# Side-chain replacements in an antibody against a viral NET domain protein

The site on this NET domain-containing protein, from a viral metagenome, mixes greasy helical surface with charged side chains and exposed backbone. An antibody Fv must cover the nonpolar patches while finding partners for the polar groups it buries. All structures and binding effects here are computed estimates, untested by experiment.

Target sequence: MDTQTKNPLTEEETPRPPPPPPPPIDVNKLIKKLEKEGMEKTALLNSKEIDDPNIMIHELTKIMTDGDKEFKEKTGRNMTYAEMRAAYG

Starting Fv: VH: EVQLQQSGTVLARPGASVKMSCEASGYAFGINYTHWVKQRPGQGLEWIGAINVKNDEISYIQKFKGKAKLTAVTSTTSVYMELSSLTNEDSAVYYCTLRIFRTGLQYWGQGTLVTVSA VL: EIVLTQSPVTLSVTPGDSVSLSCRASRDIGRDLHWFQQTSHESPRLLIKYASTLVSGIPSRFSGSGSGTDFTLSINSVETEDFGMYFCQQALELPLTFGGGTKLEIK

This is the structural model for those sequences.
Amino acid sequence: MDTQTKNPLTEEETPRPPPPPPPPIDVNKLIKKLEKEGMEKTALLNSKEIDDPNIMIHELTKIMTDGDKEFKEKTGRNMTYAEMRAAYG
Amino acid sequence: EVQLQQSGTVLARPGASVKMSCEASGYAFGINYTHWVKQRPGQGLEWIGAINVKNDEISYIQKFKGKAKLTAVTSTTSVYMELSSLTNEDSAVYYCTLRIFRTGLQYWGQGTLVTVSA
Amino acid sequence: EIVLTQSPVTLSVTPGDSVSLSCRASRDIGRDLHWFQQTSHESPRLLIKYASTLVSGIPSRFSGSGSGTDFTLSINSVETEDFGMYFCQQALELPLTFGGGTKLEIK
Repeated sequence: MDTQTKNPLTEEETPRPPPPPPPPIDVNKLIKKLEKEGMEKTALLNSKEIDDPNIMIHELTKIMTDGDKEFKEKTGRNMTYAEMRAAYG
Repeated sequence: EVQLQQSGTVLARPGASVKMSCEASGYAFGINYTHWVKQRPGQGLEWIGAINVKNDEISYIQKFKGKAKLTAVTSTTSVYMELSSLTNEDSAVYYCTLRIFRTGLQYWGQGTLVTVSA
Repeated sequence: EIVLTQSPVTLSVTPGDSVSLSCRASRDIGRDLHWFQQTSHESPRLLIKYASTLVSGIPSRFSGSGSGTDFTLSINSVETEDFGMYFCQQALELPLTFGGGTKLEIK
């Protein structure tokens, strides 16, 4: 009845292949995201009417420190100076 | 208000080293770069290098590699520059300056005068 | 390295005159051009950031214009405290670079 000849049509169940590697991080897109989020957070800070410039500089620095942490987590490296200028101004 | 206080005037002999300081009052350096700038009498401004204390990142212009050494103390608000193998060409005022990302504000120390004479 | 070329080297004027100082960049730096004043024996003082944004506390007689490679600092009706050196600076890339300066002196 079954004449296994030229082309076996039945296949054994094979182990699942490993998942494909994640796509490379698009650094330019990440920098644009950080720039946009930073501007939004800065606008929120400005709405708080902070009078002390030292407090304002501290809060702006915190926004950038959080962005730098995200960049390092996603890319495995620190920003270059040029990347920081693009992200933070 | 951000203020940068630099160490005092140095009189040095050729071949010596000098270490000068820059201390930020009311501000921690964080991720902002502190830059160092040389100005000889009656001359323009010459960038030496910069340090980012958060990232432990230091950059020098080629002319000053091996001449200048930038360091920082992360537990304080102080940055240092050491100049080695001093010559008459090193006689200048040395400024530290801090540019704040986002705002683009740039604060300057009062300068440190270094005089090198035999 | 981005080269900044300032002109003229010296401007001799009478108080009340209006003047313009030029800075040209060796390549396109967008609006990343900043102007400093340095009076005798003092550290530089930021006047204009990002080509045209007047810094808080700087008199409105100072203004800036330009983008790309050609930039201008203007002083409308020079006052006696305005005499001194003026530098342009870019901070887009390391090394930071400065123009050679323009000396504004009394005629």

Numbering is sequential along each chain. Antibody residues are marked heavy or light, and all others belong to the target. Each mutant is built on the baseline, the best design so far, and compared with it.

## Light L94V

Light Leu94, in CDR-L3, rests against Tyr81. Mutant L94V has diminished predicted binding and is set aside. Valine still reaches Tyr81, but its shorter side chain probably covers the ring less well.

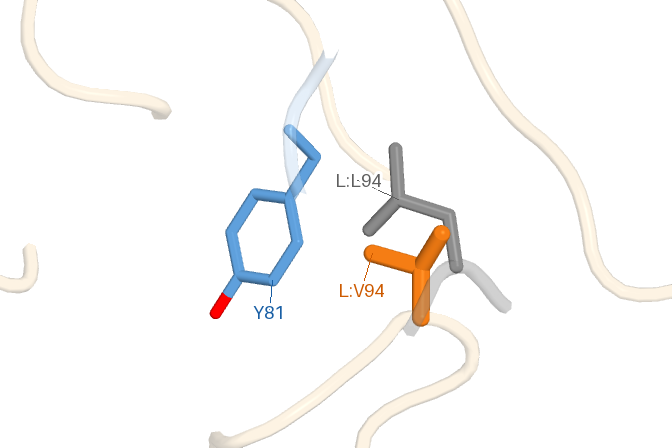
Light L94V beside Tyr81, with the old side chain gray, the new one orange and the target blue. Each close-up shows one of several predicted models, with close polar atoms joined by dashes; the discussion ignores those that don't recur across predictions.

## Heavy G26L and I31M

In CDR-H1, heavy Gly26 grazes Asn54, while heavy Ile31 packs against Met64, Met84 and Tyr88. Introduced together, these replacements are a large setback for predicted binding. No reliable complex emerges, so contacts cannot explain the loss or assign it to either change.

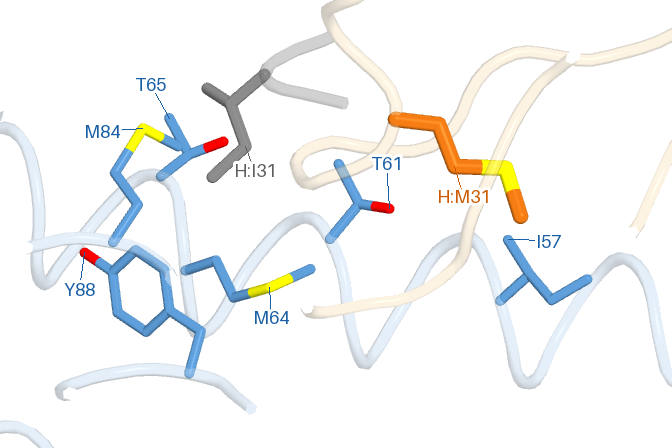
Heavy I31M, laid onto the earlier pose, near Met64, Met84 and Tyr88.

## Heavy Y27N

Heavy Tyr27, in CDR-H1, lies against Ile57. In the Y27N variant, predicted recognition roughly equals that of the baseline, which stays. Asparagine makes no lasting contact, suggesting that the ring contributes little.

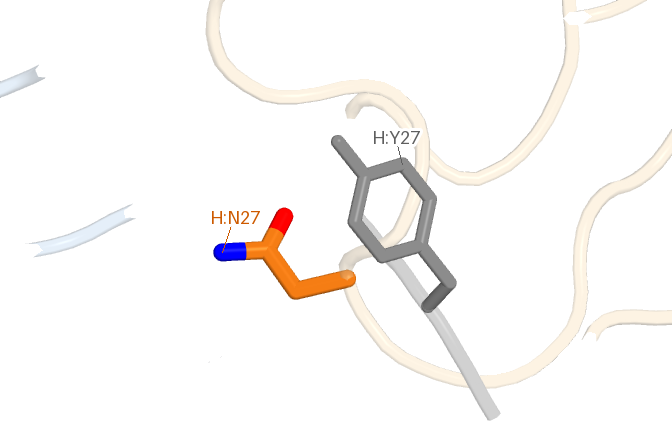
Heavy Y27N, with the old binder laid onto the new pose and no target residue close enough to draw.

## Light L94W

Tryptophan replaces light Leu94, the neighbor of Tyr81. L94W is predicted to be strongly unfavorable for binding, and no dependable pose is found. The indole may be too bulky. Given the valine result, this position seems sensitive to size in both directions.

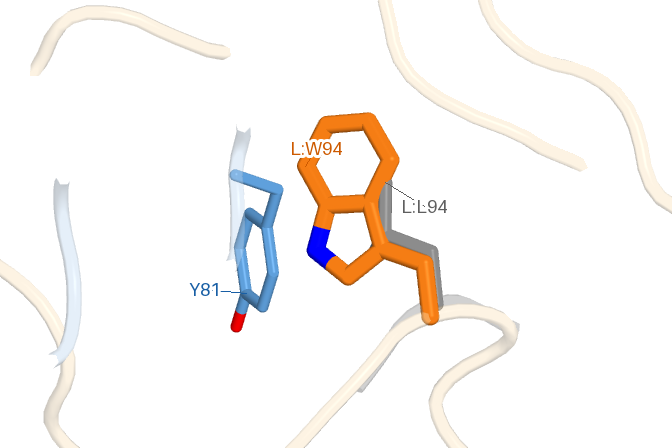
Light L94W, laid onto the earlier pose, beside Tyr81.

## Heavy N55Y and R102K

Heavy Asn55, in CDR-H2, touches Asn78. Heavy Arg102, in CDR-H3, contacts Gly38, Thr42, Leu60 and Tyr88, and hydrogen-bonds to the backbone from Ala87 to Gly89. The double mutant has enhanced predicted binding and becomes the baseline.

Heavy Tyr55 hydrogen-bonds to Asp68 and the Met79 backbone, and its packing extends to Lys72 and Met84. Heavy Lys102 bonds to Thr42 and the backbones of Gly38 and Tyr88, and reaches Met64. Either replacement could supply the gain.

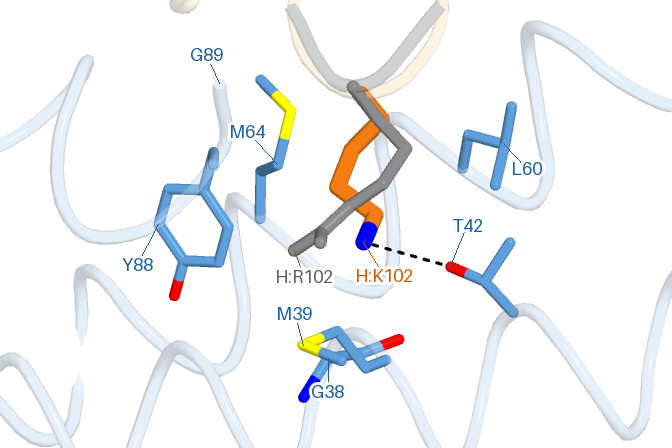
Heavy R102K among Gly38, Thr42, Leu60, Met64 and Tyr88.

## Heavy Y27Q and light A91E

Heavy Tyr27 touches Ile57, and the backbone of light Ala91, in CDR-L3, hydrogen-bonds to Tyr81 and Arg85. In this binder, the pair is a predicted setback and is dropped.

Heavy Gln27 keeps the Ile57 contact. Light Glu91 bonds to Tyr81 and forms a salt bridge with Arg85. Burying a carboxylate may cost more than these bonds repay, although its effect is not isolated.

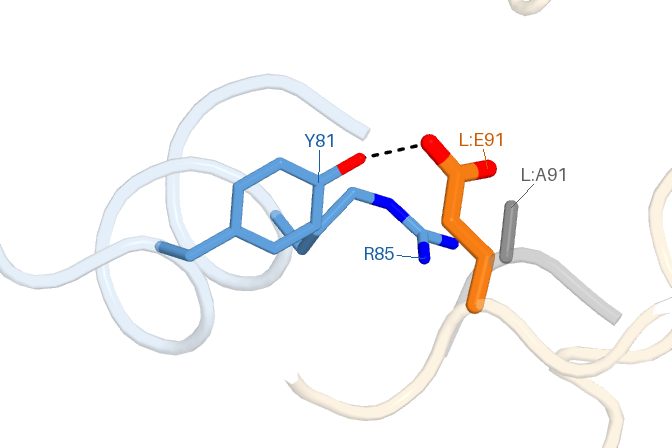
Light A91E beside Tyr81 and Arg85.

## Heavy Y27F

This replacement removes the hydroxyl from heavy Tyr27, next to Ile57. In the Y27F variant, modeled recognition is about unchanged, and tyrosine stays. Phenylalanine packs on Ile57 too, so the hydroxyl appears dispensable.

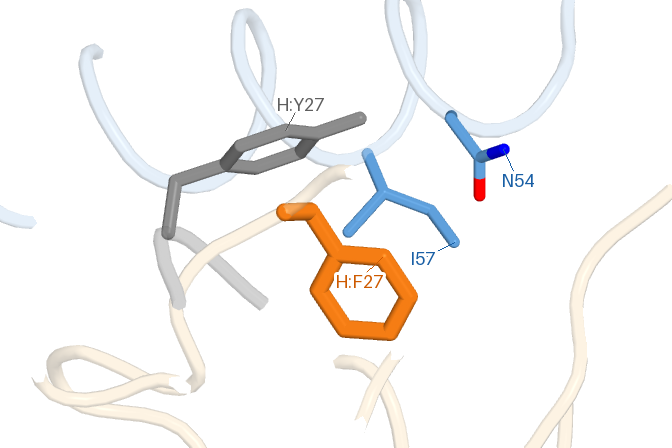
Heavy Y27F near Asn54 and Ile57, with the old binder laid onto the new pose.

## Heavy K102Y

Heavy Lys102 bonds to Gly38 and Thr42 while lying along Leu60, Met64 and Tyr88. K102Y is predicted to be favorable for binding and joins the baseline.

Tyrosine gives up lysine's side-chain hydrogen bonds but keeps the backbone bond to Tyr88. It packs against all the same residues and adds Ile63. A neutral ring probably fills this largely nonpolar pocket better than a flexible cation.

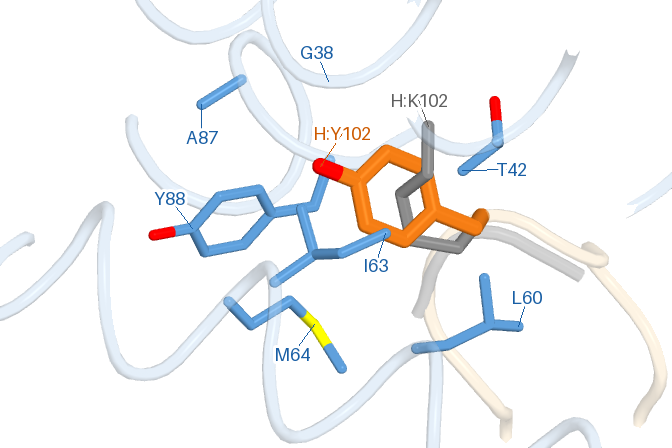
Heavy K102Y among Gly38, Thr42, Leu60, Ile63, Met64 and Tyr88.

## Heavy F101I and Y102S

In CDR-H3, heavy Phe101 contacts Met64, Met84, Arg85 and Tyr88, and heavy Tyr102 fills the adjacent pocket. This mutant has diminished predicted binding and is not kept.

Heavy Ile101 loses Arg85, and heavy Ser102 touches only Leu60. New hydrogen bonds elsewhere, to Thr61 and Asn78, apparently cannot offset the combined loss of packing.

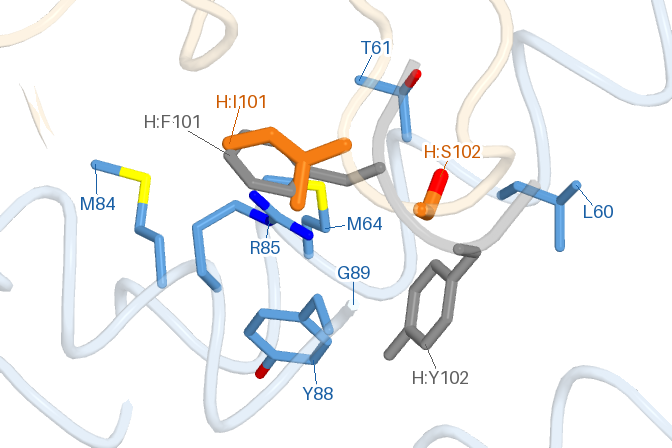
Heavy F101I and Y102S near Leu60, Met64, Met84, Arg85 and Tyr88.

## Heavy Y102R

The original arginine replaces heavy Tyr102, whose contacts include Leu60, Ile63 and Met64. Introduced alone, Y102R is a large setback for computed binding.

Arginine restores the bonds to the Ala87 and Gly89 backbones but misses Ile63 and Met64. Nonpolar packing seems to matter more here than extra hydrogen bonds.

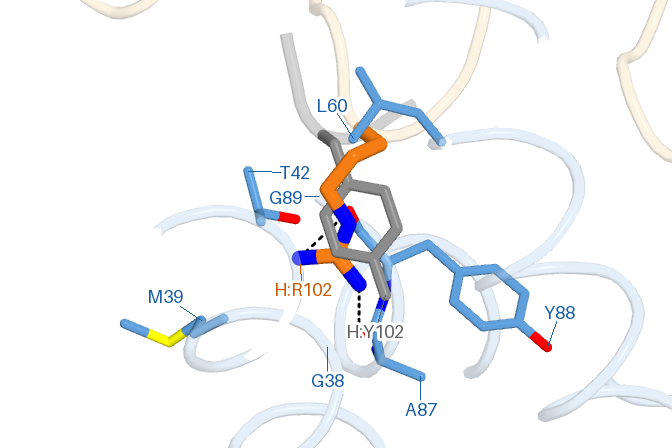
Heavy Y102R near Thr42, Leu60, Ala87, Tyr88 and Gly89.

## Heavy Y55P and Y102W

Heavy Tyr55 contacts Asp68, Asn78 and Met84, while heavy Tyr102 occupies the pocket by Ile63 and Met64. In the double variant, predicted recognition is far poorer than in the baseline.

Heavy Pro55 retains only Asn78 and may strain its loop. Heavy Trp102 reaches Met39 but loses Gly38, Ile63 and Met64, perhaps because it cannot seat as tyrosine does. Either change could be responsible.

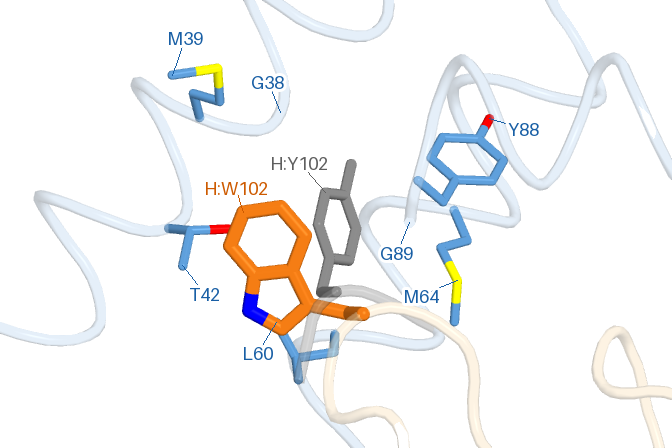
Heavy Y102W near Met39, Thr42, Leu60, Met64 and Tyr88.

## Heavy I100L

Heavy Ile100, in CDR-H3, leans on Ile57. I100L is predicted to be roughly neutral for binding, and isoleucine remains. Leucine makes the same contact, so the branching pattern seems unimportant.

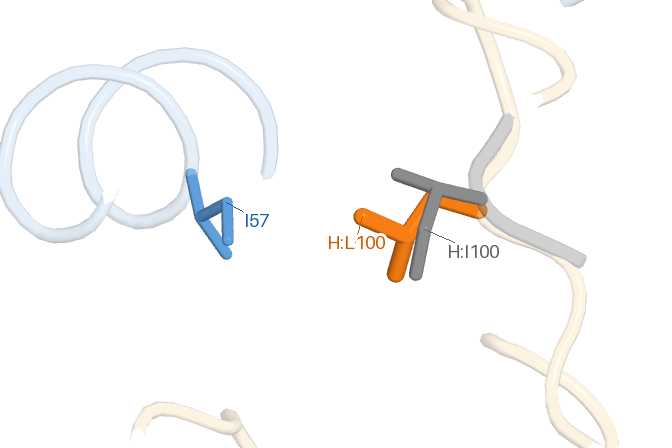
Heavy I100L beside Ile57.

## Light Y50N

Light Tyr50, in CDR-L2, only brushes Arg85 and Gly89. Mutant Y50N has enhanced predicted binding and becomes the baseline.

Asparagine has no persistent target contact, and heavy Tyr33 loses its contact with Met84, so the contacts do not explain the gain. Removing a ring may relieve crowding near Arg85.

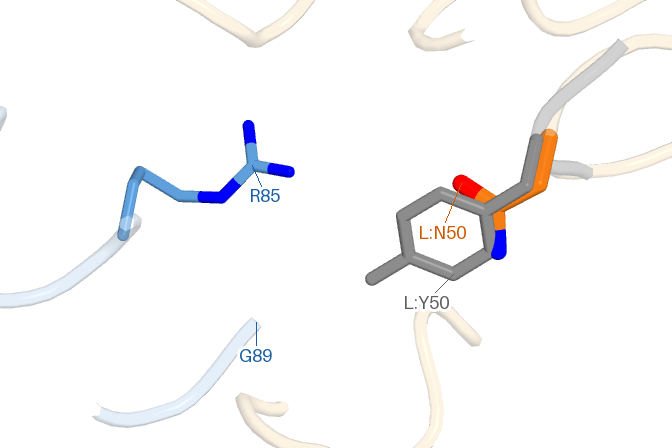
Light Y50N near Arg85 and Gly89.

## Heavy Y27N and Y102I

Heavy Tyr27 now lies on His58, and heavy Tyr102 spans the pocket from Gly38 to Tyr88. Together, these replacements are a predicted setback and are discarded.

Heavy Asn27 again has no steady partner. Heavy Ile102 keeps the pocket contacts except Gly38, but heavy Ile100 leaves Ile57 and heavy Phe101 leaves Tyr88. Since Y27N was neutral on an earlier baseline, isoleucine is the likelier cause, possibly by shifting the loop.

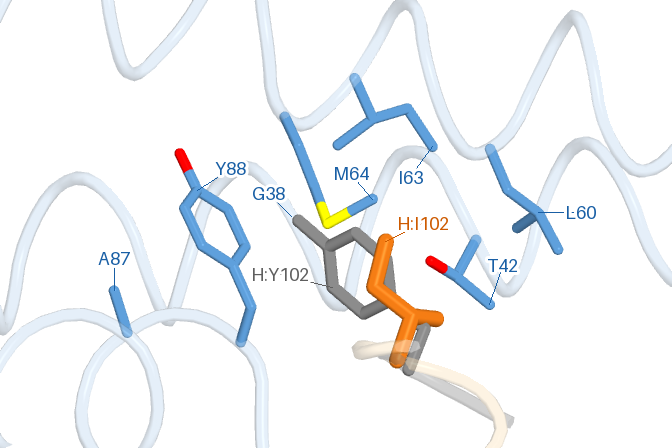
Heavy Y102I among Thr42, Leu60, Ile63, Met64 and Tyr88.

## Heavy I100V and T103R

In CDR-H3, heavy Ile100 touches Ile57 and heavy Thr103 skims Leu60. In this variant, modeled recognition is poorer than in the baseline.

Heavy Val100 retains Ile57, heavy Arg103 packs against Met56 and Leu60, and further contacts appear elsewhere. These do not account for the decline. Either a smaller side chain or a charge beside nonpolar residues might contribute.

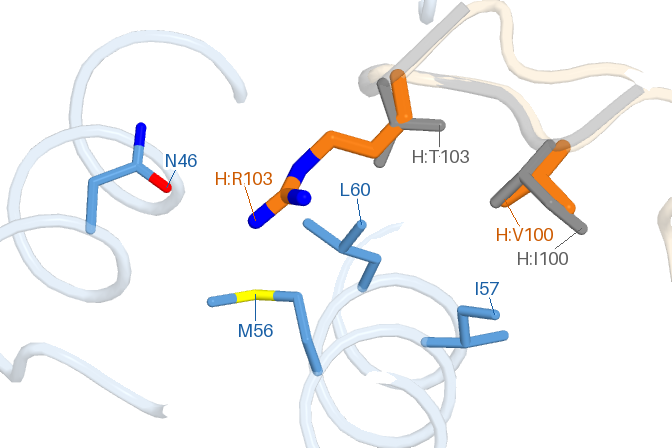
Heavy I100V and T103R near Met56, Ile57 and Leu60.

## Light D32S

Light Asp32, in CDR-L1, forms a salt bridge with Arg85. D32S is predicted to be strongly unfavorable for binding.

Light Ser32 and light Asn50 both hydrogen-bond to Arg85, but neither balances its charge. Heavy Arg99 also loses its bond to the Gly89 backbone. The carboxylate probably matters because it compensates Arg85, which in the baseline sits close to the equally positive heavy Arg99.

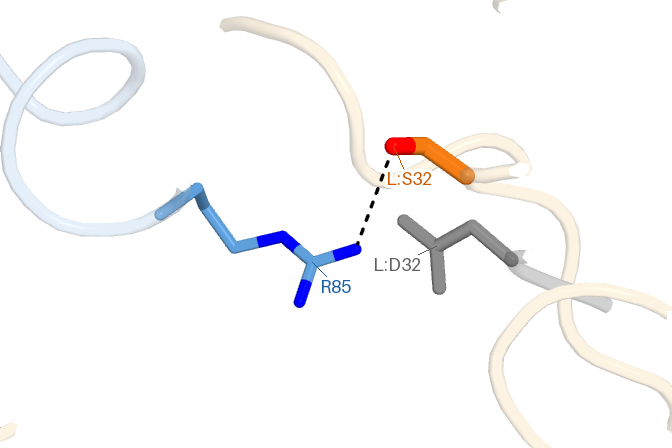
Light D32S beside Arg85.

## Heavy Y55L

Heavy Tyr55 hydrogen-bonds to Asp68 and also packs against Asn78 and Met84. Mutant Y55L has essentially preserved predicted binding, and tyrosine is retained. Leucine loses Asp68 but keeps the other contacts, suggesting that nonpolar bulk is enough here.

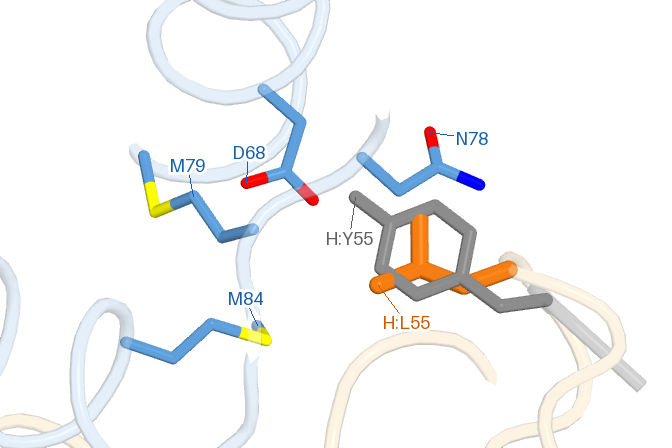
Heavy Y55L near Asp68, Asn78, Met79 and Met84.

## The resulting design

The best design carries heavy N55Y, heavy R102Y and light Y50N. It has a confidently modeled interface and is predicted to bind far better than the starting Fv.

Final Fv: VH: EVQLQQSGTVLARPGASVKMSCEASGYAFGINYTHWVKQRPGQGLEWIGAINVKYDEISYIQKFKGKAKLTAVTSTTSVYMELSSLTNEDSAVYYCTLRIFYTGLQYWGQGTLVTVSA VL: EIVLTQSPVTLSVTPGDSVSLSCRASRDIGRDLHWFQQTSHESPRLLIKNASTLVSGIPSRFSGSGSGTDFTLSINSVETEDFGMYFCQQALELPLTFGGGTKLEIK

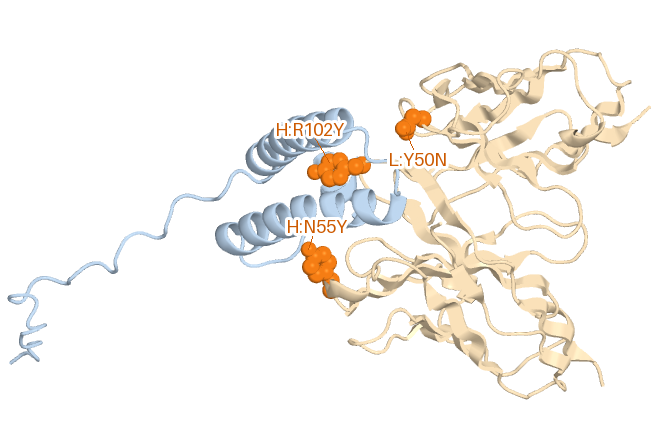
The final complex, with the target pale blue, the binder pale orange and side chains that differ from the start as orange spheres.

## What this target wants

The predictions favor tyrosine at heavy 102, filling the pocket lined by Gly38, Thr42, Leu60, Ile63, Met64 and Tyr88. Lysine and arginine do worse, as do serine, isoleucine and tryptophan, though those were tried only alongside other replacements. Heavy Phe101 and heavy Ile31 extend the nonpolar cover around Met64, and no mutant supports changing them.

Around Arg85, the models favor keeping the negative charge of light Asp32, with asparagine preferred to tyrosine at light 50. The added salt bridge from light Glu91 shows no benefit in its double mutant. Against Tyr81, light 94 suits leucine better than smaller valine or bulkier tryptophan.

Heavy 55 accepts tyrosine or leucine against Met84, heavy 100 accepts isoleucine or leucine, and heavy 27 tolerates phenylalanine or asparagine. Overall, the predictions argue against giving up well-fitted packing for extra polar bonds, or leaving Arg85 without its acidic partner.